# A nanobody against a MoaD/ThiS family protein

## The starting interface

The starting design was a 120-residue nanobody directed at a MoaD/ThiS family protein from a Gammaproteobacteria bacterium. All structures and binding effects described here were computed, and none was measured.

Target: MQVAVTGLLCTAVNGAASINIEADTIRELLRKLVERYPKFEPLLDAGVAVVINGEIFRDNWSEPIPAGAEVVLMPRIQGG

Starting nanobody: QVQLQESGGGLVQPGGSLRLSCAASGSDFSEYHMGWYRQDPGKGRELVALIFSNGMRAYAGSVKGRFTISRDNAKNTVYLEMSSLKPEDTAVYYCNAADFDYADHILTFWGQGTQVTVSS

Here is the predicted structure of the unmutated complex.
Amino acid sequence: MQVAVTGLLCTAVNGAASINIEADTIRELLRKLVERYPKFEPLLDAGVAVVINGEIFRDNWSEPIPAGAEVVLMPRIQGG
Amino acid sequence: QVQLQESGGGLVQPGGSLRLSCAASGSDFSEYHMGWYRQDPGKGRELVALIFSNGMRAYAGSVKGRFTISRDNAKNTVYLEMSSLKPEDTAVYYCNAADFDYADHILTFWGQGTQVTVSS
Repeated sequence: MQVAVTGLLCTAVNGAASINIEADTIRELLRKLVERYPKFEPLLDAGVAVVINGEIFRDNWSEPIPAGAEVVLMPRIQGG
Repeated sequence: QVQLQESGGGLVQPGGSLRLSCAASGSDFSEYHMGWYRQDPGKGRELVALIFSNGMRAYAGSVKGRFTISRDNAKNTVYLEMSSLKPEDTAVYYCNAADFDYADHILTFWGQGTQVTVSS
């Protein structure tokens, strides 16, 4: 699936606006991202949100990712 | 550099509708990702809706299908149209502007909040 990467997260993937990666859950997606792009790990530790088909997930990393989903990664905004 | 002023909160009955507005002052409004958060007494702040600078929209599952976020870059304003309101939507709603483009931090600005109360 194609994953859009926004803002400062783009620096961890060499400035790409999107990457192609396969995962069945948010947890698996984030693990594969850190494995492929080690610079992603400190950004993940600072906090991220995952948007799946227009729905925002901030904390439930066991959430399944449907086949063909539109996925966007963004930094988590401090505030809650 | 950005100041945000929310308006449109109030008391409504269940099933009712409200439109929140957030007027932004400052430069480069079109470059910011805009969002609405809400905070219940006794709970943490929840991201409710987000509209990216490119116009893409995203919602929390609890409001998807009932709330619509939009932006008018000519008026430096973001809106949250809320329908089919439920008592659990009662909260203070905060407007947020964010710029993710800094290499090591997120530049963010918050409004002061507007109260929405849904009760019979």

Residues are numbered sequentially along each chain, without an antibody numbering scheme.

The nanobody's CDR2 lay across the target's strands. Leu50 and Phe52 rested on target Met74, Met56 on Val72, and Ala58 against Val51, Gly54 and Ile56. Tyr59 formed backbone hydrogen bonds with target Gly54 and Ile56.

In CDR3, Phe100 hydrogen-bonded through its backbone to target Leu8 and lay against Met74, Pro75 and Ile77. Ile106 met Leu8 and Pro75, while Ala98 and Thr108 met Ile77. From the framework, Leu47 reached target Ile56, Lys64 bonded to the Asn53 backbone, and Arg45 and Trp110 touched Gly79.

Each variant was made from, and compared with, the best design so far, called the template. Swaps always refer to the nanobody.

## The CDR2 and CDR3 contacts

R57H/Y59N/F100E/T108W changed Arg57, which grazed target Gly54, along with the backbone-pairing Tyr59 and two residues on target Ile77, Phe100 and Thr108. The model suggested that these swaps left affinity far lower than before. No reliable complex emerged. Placing a charged glutamate on a hydrophobic patch was a plausible cause, though any of the four could have contributed.

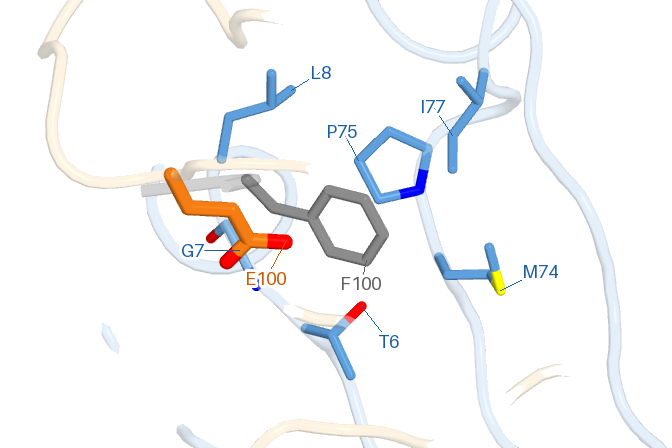
F100E overlaid on the template's pose near target Leu8, Met74, Pro75 and Ile77, with the old side chain gray, the new one orange and target residues blue. In every panel, a dashed line is a polar contact in that particular model; a bond that most other predictions lack is treated as absent in the text.

A58L/F100Y enlarged the alanine beside target Val51, Gly54 and Ile56, and added a hydroxyl to the ring on Met74, Pro75 and Ile77. As a variant of the template, it was predicted to be a much weaker binder. Its placement was uncertain. Leucine may have crowded the neighboring backbone pairing, or the hydroxyl may have lacked a partner.

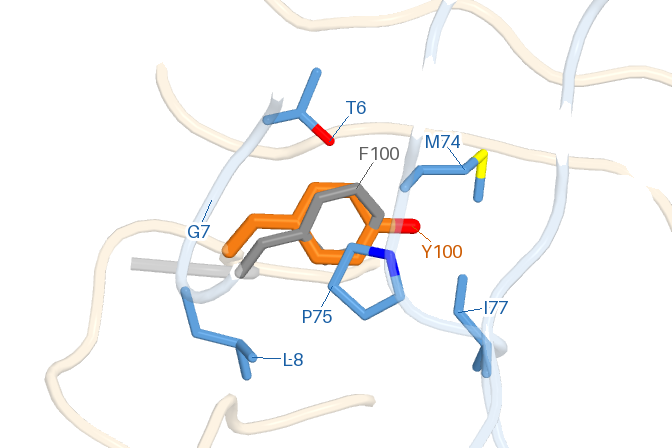
F100Y overlaid on the template's pose near target Met74, Pro75 and Ile77.

F100L/Y102R replaced the same phenylalanine and a tyrosine that brushed target Leu8. The pair left the predicted interaction about as strong as before, and the template stayed. Leu100 retained Ile77 but gave up Met74 and Pro75, and its backbone bonded to Gly7. Arg102 took over the backbone bond to Leu8, while nanobody Phe52 lost Met74. The rearranged hydrogen bonds may have offset the reduced packing.

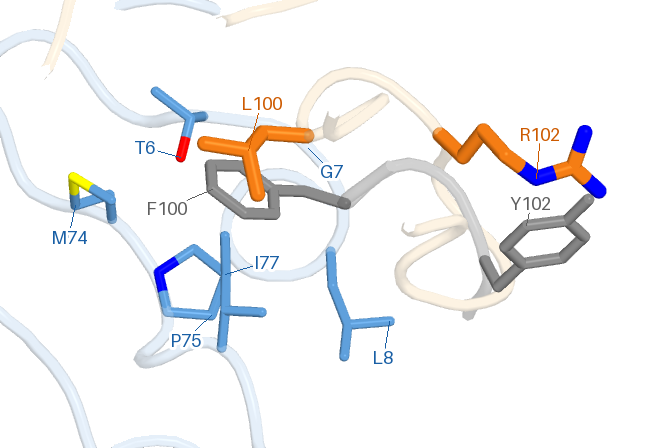
F100L and Y102R with target Gly7, Leu8, Met74 and Ile77.

## The loop margins

D28G/R57P/A103P/H105E involved peripheral residues: Asp28 had no steady contact, Arg57 grazed target Gly54, and Ala103 and His105 brushed Leu8. It was expected to leave binding roughly as it was, and was not kept. Pro103 reached target Thr11 and nanobody Phe100 added contacts with Thr6 and Gly7, but Glu105 sat free and Met56 lost Val72. Gains and losses apparently balanced.

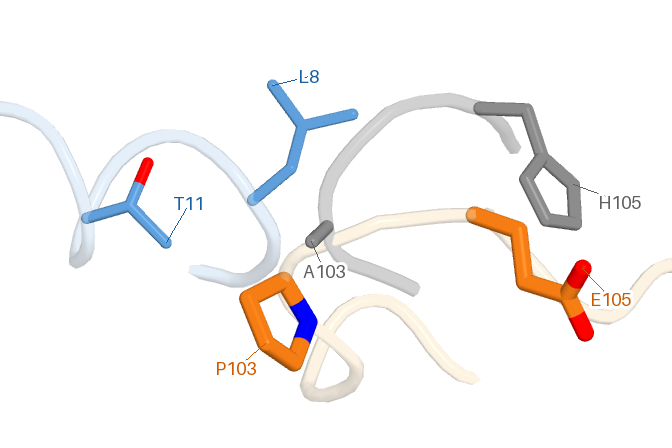
A103P and H105E with target Leu8 and Thr11.

S30D/N54Y/R57P/D104N paired the same swap beside target Gly54 with changes to three residues that had no steady contact. The model suggested higher affinity than before, and this became the template. Tyr54 lightly touched target Thr6 and Val72, and Asn104 brushed Leu8. Pro57 still grazed Gly54, and Asp30 remained unengaged. A slightly wider interface or a stiffer CDR2 might have helped, but no single swap could be credited.

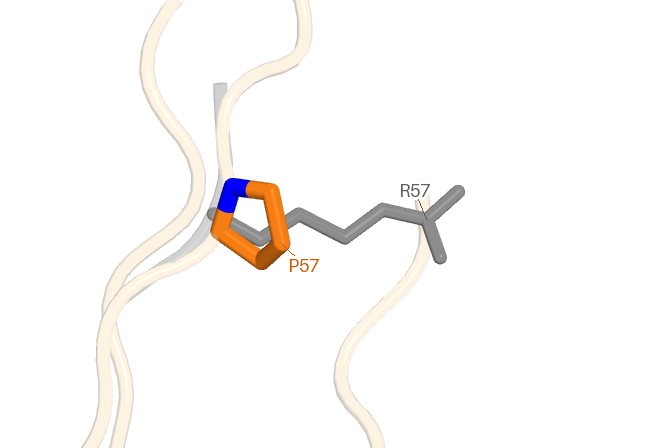
R57P, with no target residue close enough to draw.

## The face of CDR2

F52I/A58N altered the ring on target Met74 and the alanine against Val51, Gly54 and Ile56. This variant was predicted to bind much more weakly than the template, with no dependable docking. Isoleucine may have covered the methionine poorly, or asparagine may have been too large and polar for the snug site.

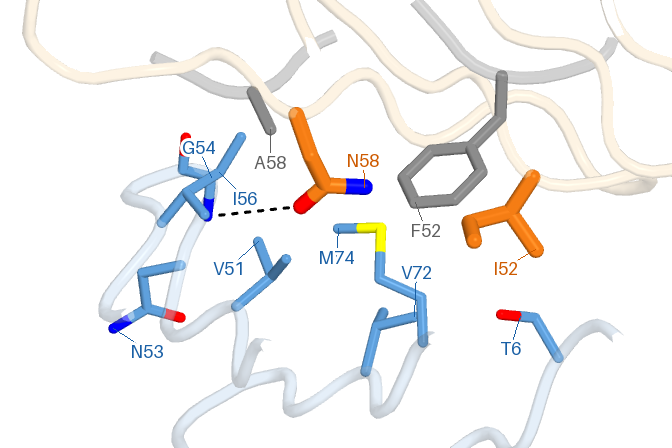
F52I and A58N with target Val51, Gly54, Ile56 and Met74.

## Along CDR3

N96D put a charge on a residue at the base of CDR3 that only skimmed target Ile77. The swap strengthened the predicted interaction and was carried forward. Asp96 touched Ile77 just as lightly, while nanobody Asp101 settled against Leu8 and Phe52 lost Met74. The local contact did not explain the gain, which may have come from a shift in the loop.

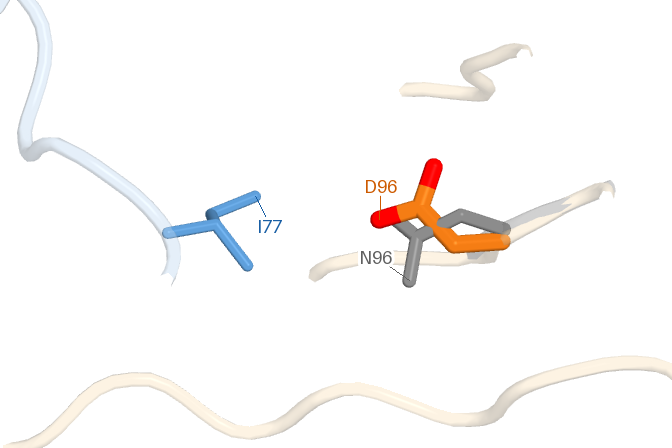
N96D beside target Ile77.

A103P, now alone, replaced an alanine with no steady target contact in this template. It was expected to weaken binding greatly. Pro103 made no steady contact either, and nanobody Asp101 lost Leu8, although Phe52 regained Met74. Proline restricts the backbone and may have disturbed this version of the loop. It had been tolerated earlier with other swaps, when it reached target Thr11.

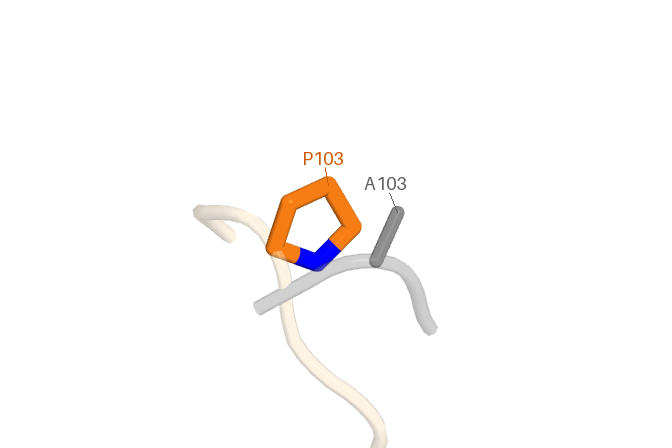
A103P, with no target residue near enough to show.

T108R exchanged the compact threonine on target Ile77 for a long, charged side chain. The model put affinity far lower than before. Arg108 hydrogen-bonded to the backbone of target Gln78 but no longer rested on Ile77. Nanobody Ile106 lost Pro75, while Phe52 regained Met74. The new bond was probably poor compensation for the lost nonpolar packing.

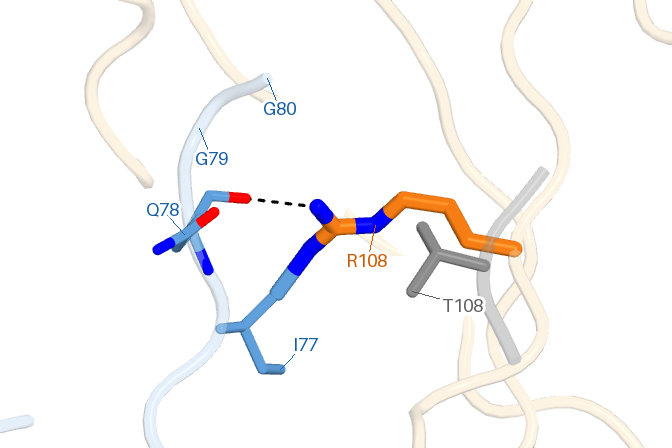
T108R with target Ile77 and Gln78.

## Across both loops

Y54H/A58G/F100L/H105K changed two light contacts, Tyr54 at target Val72 and His105 at Leu8, and shrank the well-packed Ala58 and Phe100. The variant was modelled as a much weaker binder and could not be placed reliably. Leu100 had been tolerated alongside Arg102, so it may have needed that partner. Alternatively, glycine may have loosened CDR2 by removing a methyl group and freeing the backbone.

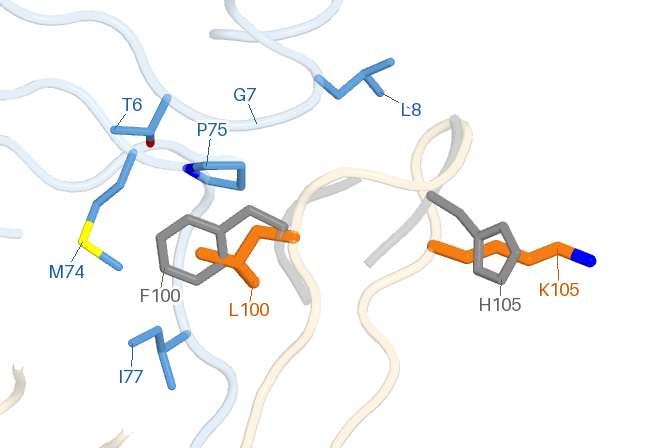
F100L and H105K with target Leu8, Met74, Pro75 and Ile77.

F52D/Y59S/F100Y/D101P replaced Phe52, now on target Val72, the backbone-pairing Tyr59, Phe100 on the Met74 patch, and Asp101 against Gly7 and Leu8. Together they sharply weakened the predicted interaction, leaving no trustworthy structure. Aspartate on a hydrophobic surface and proline next to the Leu8 backbone bond were both plausible liabilities.

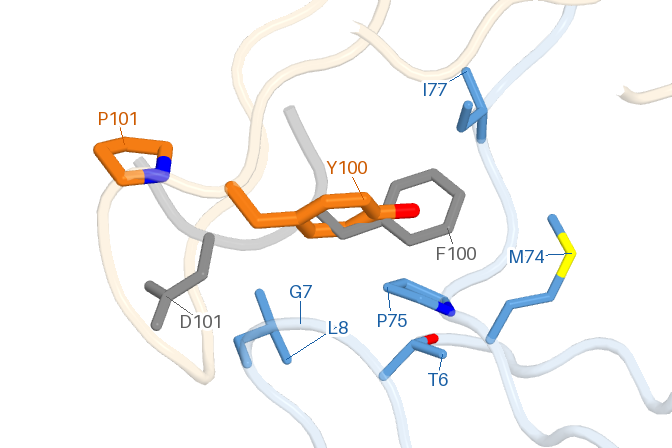
F100Y and D101P overlaid on the template's pose near target Gly7, Leu8 and Met74.

## CDR3 and neighboring CDR1

H33N/D96N changed a CDR1 histidine with no steady contact and restored asparagine at the position skimming target Ile77. It was expected to improve binding and became the template. Neither residue changed its own contacts, but nanobody Phe52 regained Met74 and Ile106 gained Leu8. The design differed from the template before N96D only by H33N, which pointed to that swap as the source of the net gain. The smaller residue perhaps let the neighboring loops settle.

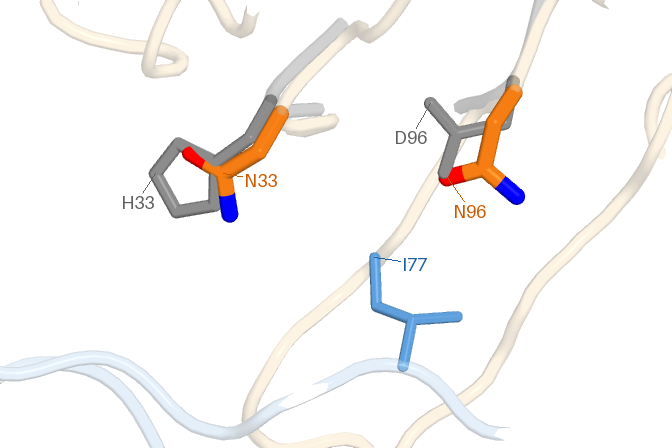
H33N and D96N with target Ile77.

A103P was tried on this template too, where Ala103 again had no steady contact. The model suggested that it left affinity far lower. Pro103 stayed off the target, nanobody Asp101 lost Gly7 and Leu8, and Ile106 traded Leu8 for Ile77. Both solo tests therefore cost contact with Leu8, consistent with an indirect effect on loop shape.

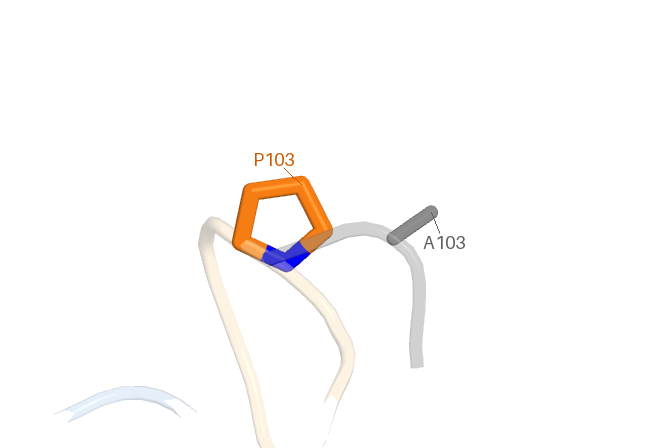
A103P with the previous binder overlaid on the new pose and no target residue close enough to draw.

## The target's strands and hydrophobic patch

F52L/M56F/Y59F/T108E altered Phe52 on target Val72 and Met74, Met56 on Val72, the backbone-pairing Tyr59, and Thr108 on Ile77. It was predicted to be a far weaker binder than the template, with no convincing pose. Charge beside Ile77 was one suspect, as with Arg108, but the reshaped CDR2 surface could also have fitted badly.

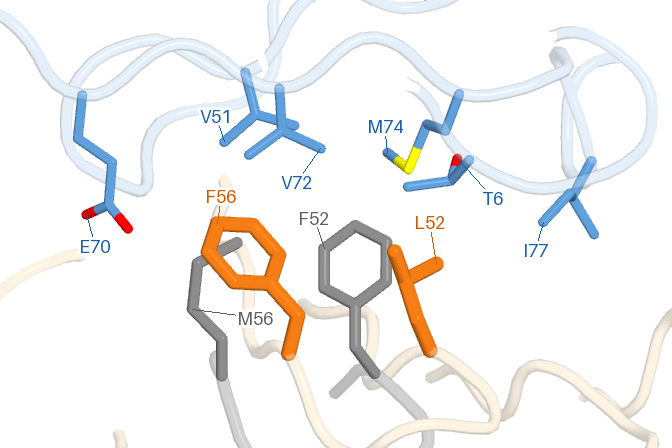
F52L and M56F with target Val72 and Met74.

L50V/A58N/Y59L/A98T changed Leu50 on target Met74, Ala58 and Tyr59 along Gly54 and Ile56, and Ala98 on Ile77. The set greatly weakened the predicted interaction, and the binding mode was unresolved. Every variant that replaced Ala58 had now fared this way, suggesting a close fit for alanine, although each carried other swaps.

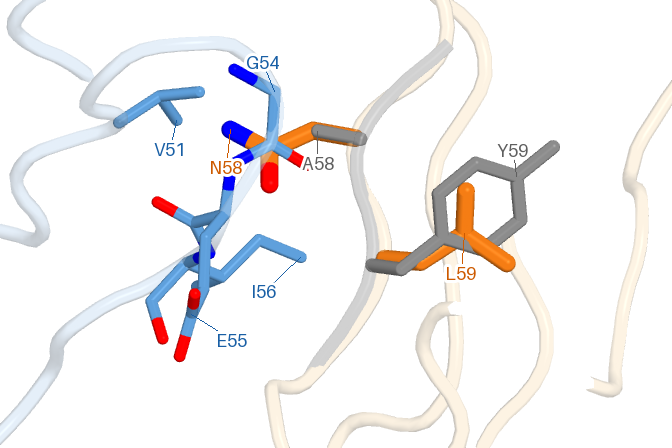
A58N and Y59L overlaid on the template's pose near target Val51, Gly54 and Ile56.

I106D placed a carboxylate where isoleucine lay against target Leu8 and Pro75. It was expected to weaken binding severely. Asp106 made no steady contact. Nanobody Phe100 lost Pro75 and shifted its backbone bond from Leu8 to Gly7, while Met56 lost Val72 and Arg45 picked up Gly79. Aspartate probably preferred water to this nonpolar surface, unsettling its neighbors.

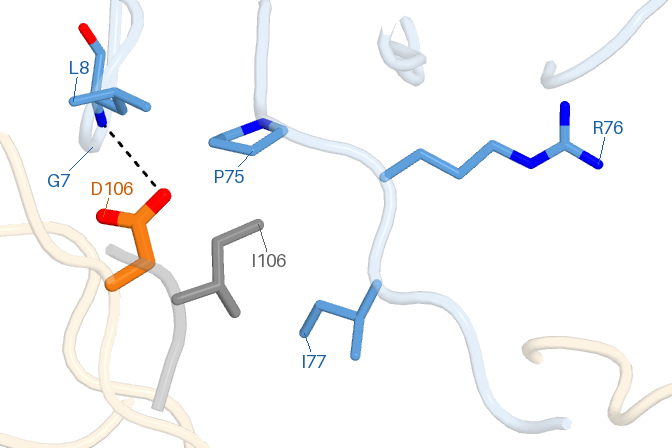
I106D with target Leu8 and Pro75.

## What this target wants

The best design was the H33N/D96N variant, which differed from the start by S30D/H33N/N54Y/R57P/D104N. Its interface was modelled confidently, and its predicted binding was far better than the start's.

Final nanobody: QVQLQESGGGLVQPGGSLRLSCAASGSDFDEYNMGWYRQDPGKGRELVALIFSYGMPAYAGSVKGRFTISRDNAKNTVYLEMSSLKPEDTAVYYCNAADFDYANHILTFWGQGTQVTVSS

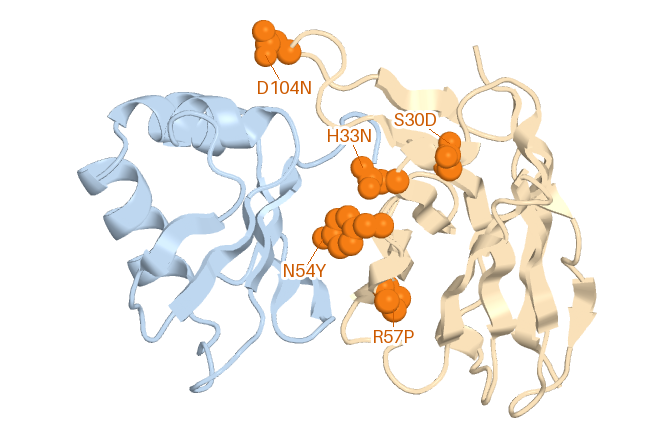
The final complex, with the target pale blue, the nanobody pale orange and side chains that differ from the start as orange spheres.

The predictions favored preserving the hydrophobic core and adjusting its margins. On the nanobody, that meant Leu50, Phe52 and Met56 covering target Val72 and Met74, a small Ala58 against Val51 and Ile56, and the Tyr59 backbone paired with Gly54 and Ile56. These preferences rested on retained contacts and combined swaps.

In CDR3, they favored a hydrophobic residue at 100, with phenylalanine covering target Met74, Pro75 and Ile77, and a backbone bond to Leu8. Nonpolar Ile106 suited Leu8 and Pro75, and compact Ala98 and Thr108 suited Ile77. Just off the interface, Asn33 was preferred to histidine.

The clearest things to avoid, each tested alone, were aspartate at 106, arginine at 108 and proline at 103. The predictions favored uncharged side chains at the center of the target's hydrophobic patch, and a CDR3 shaped to stay against Leu8.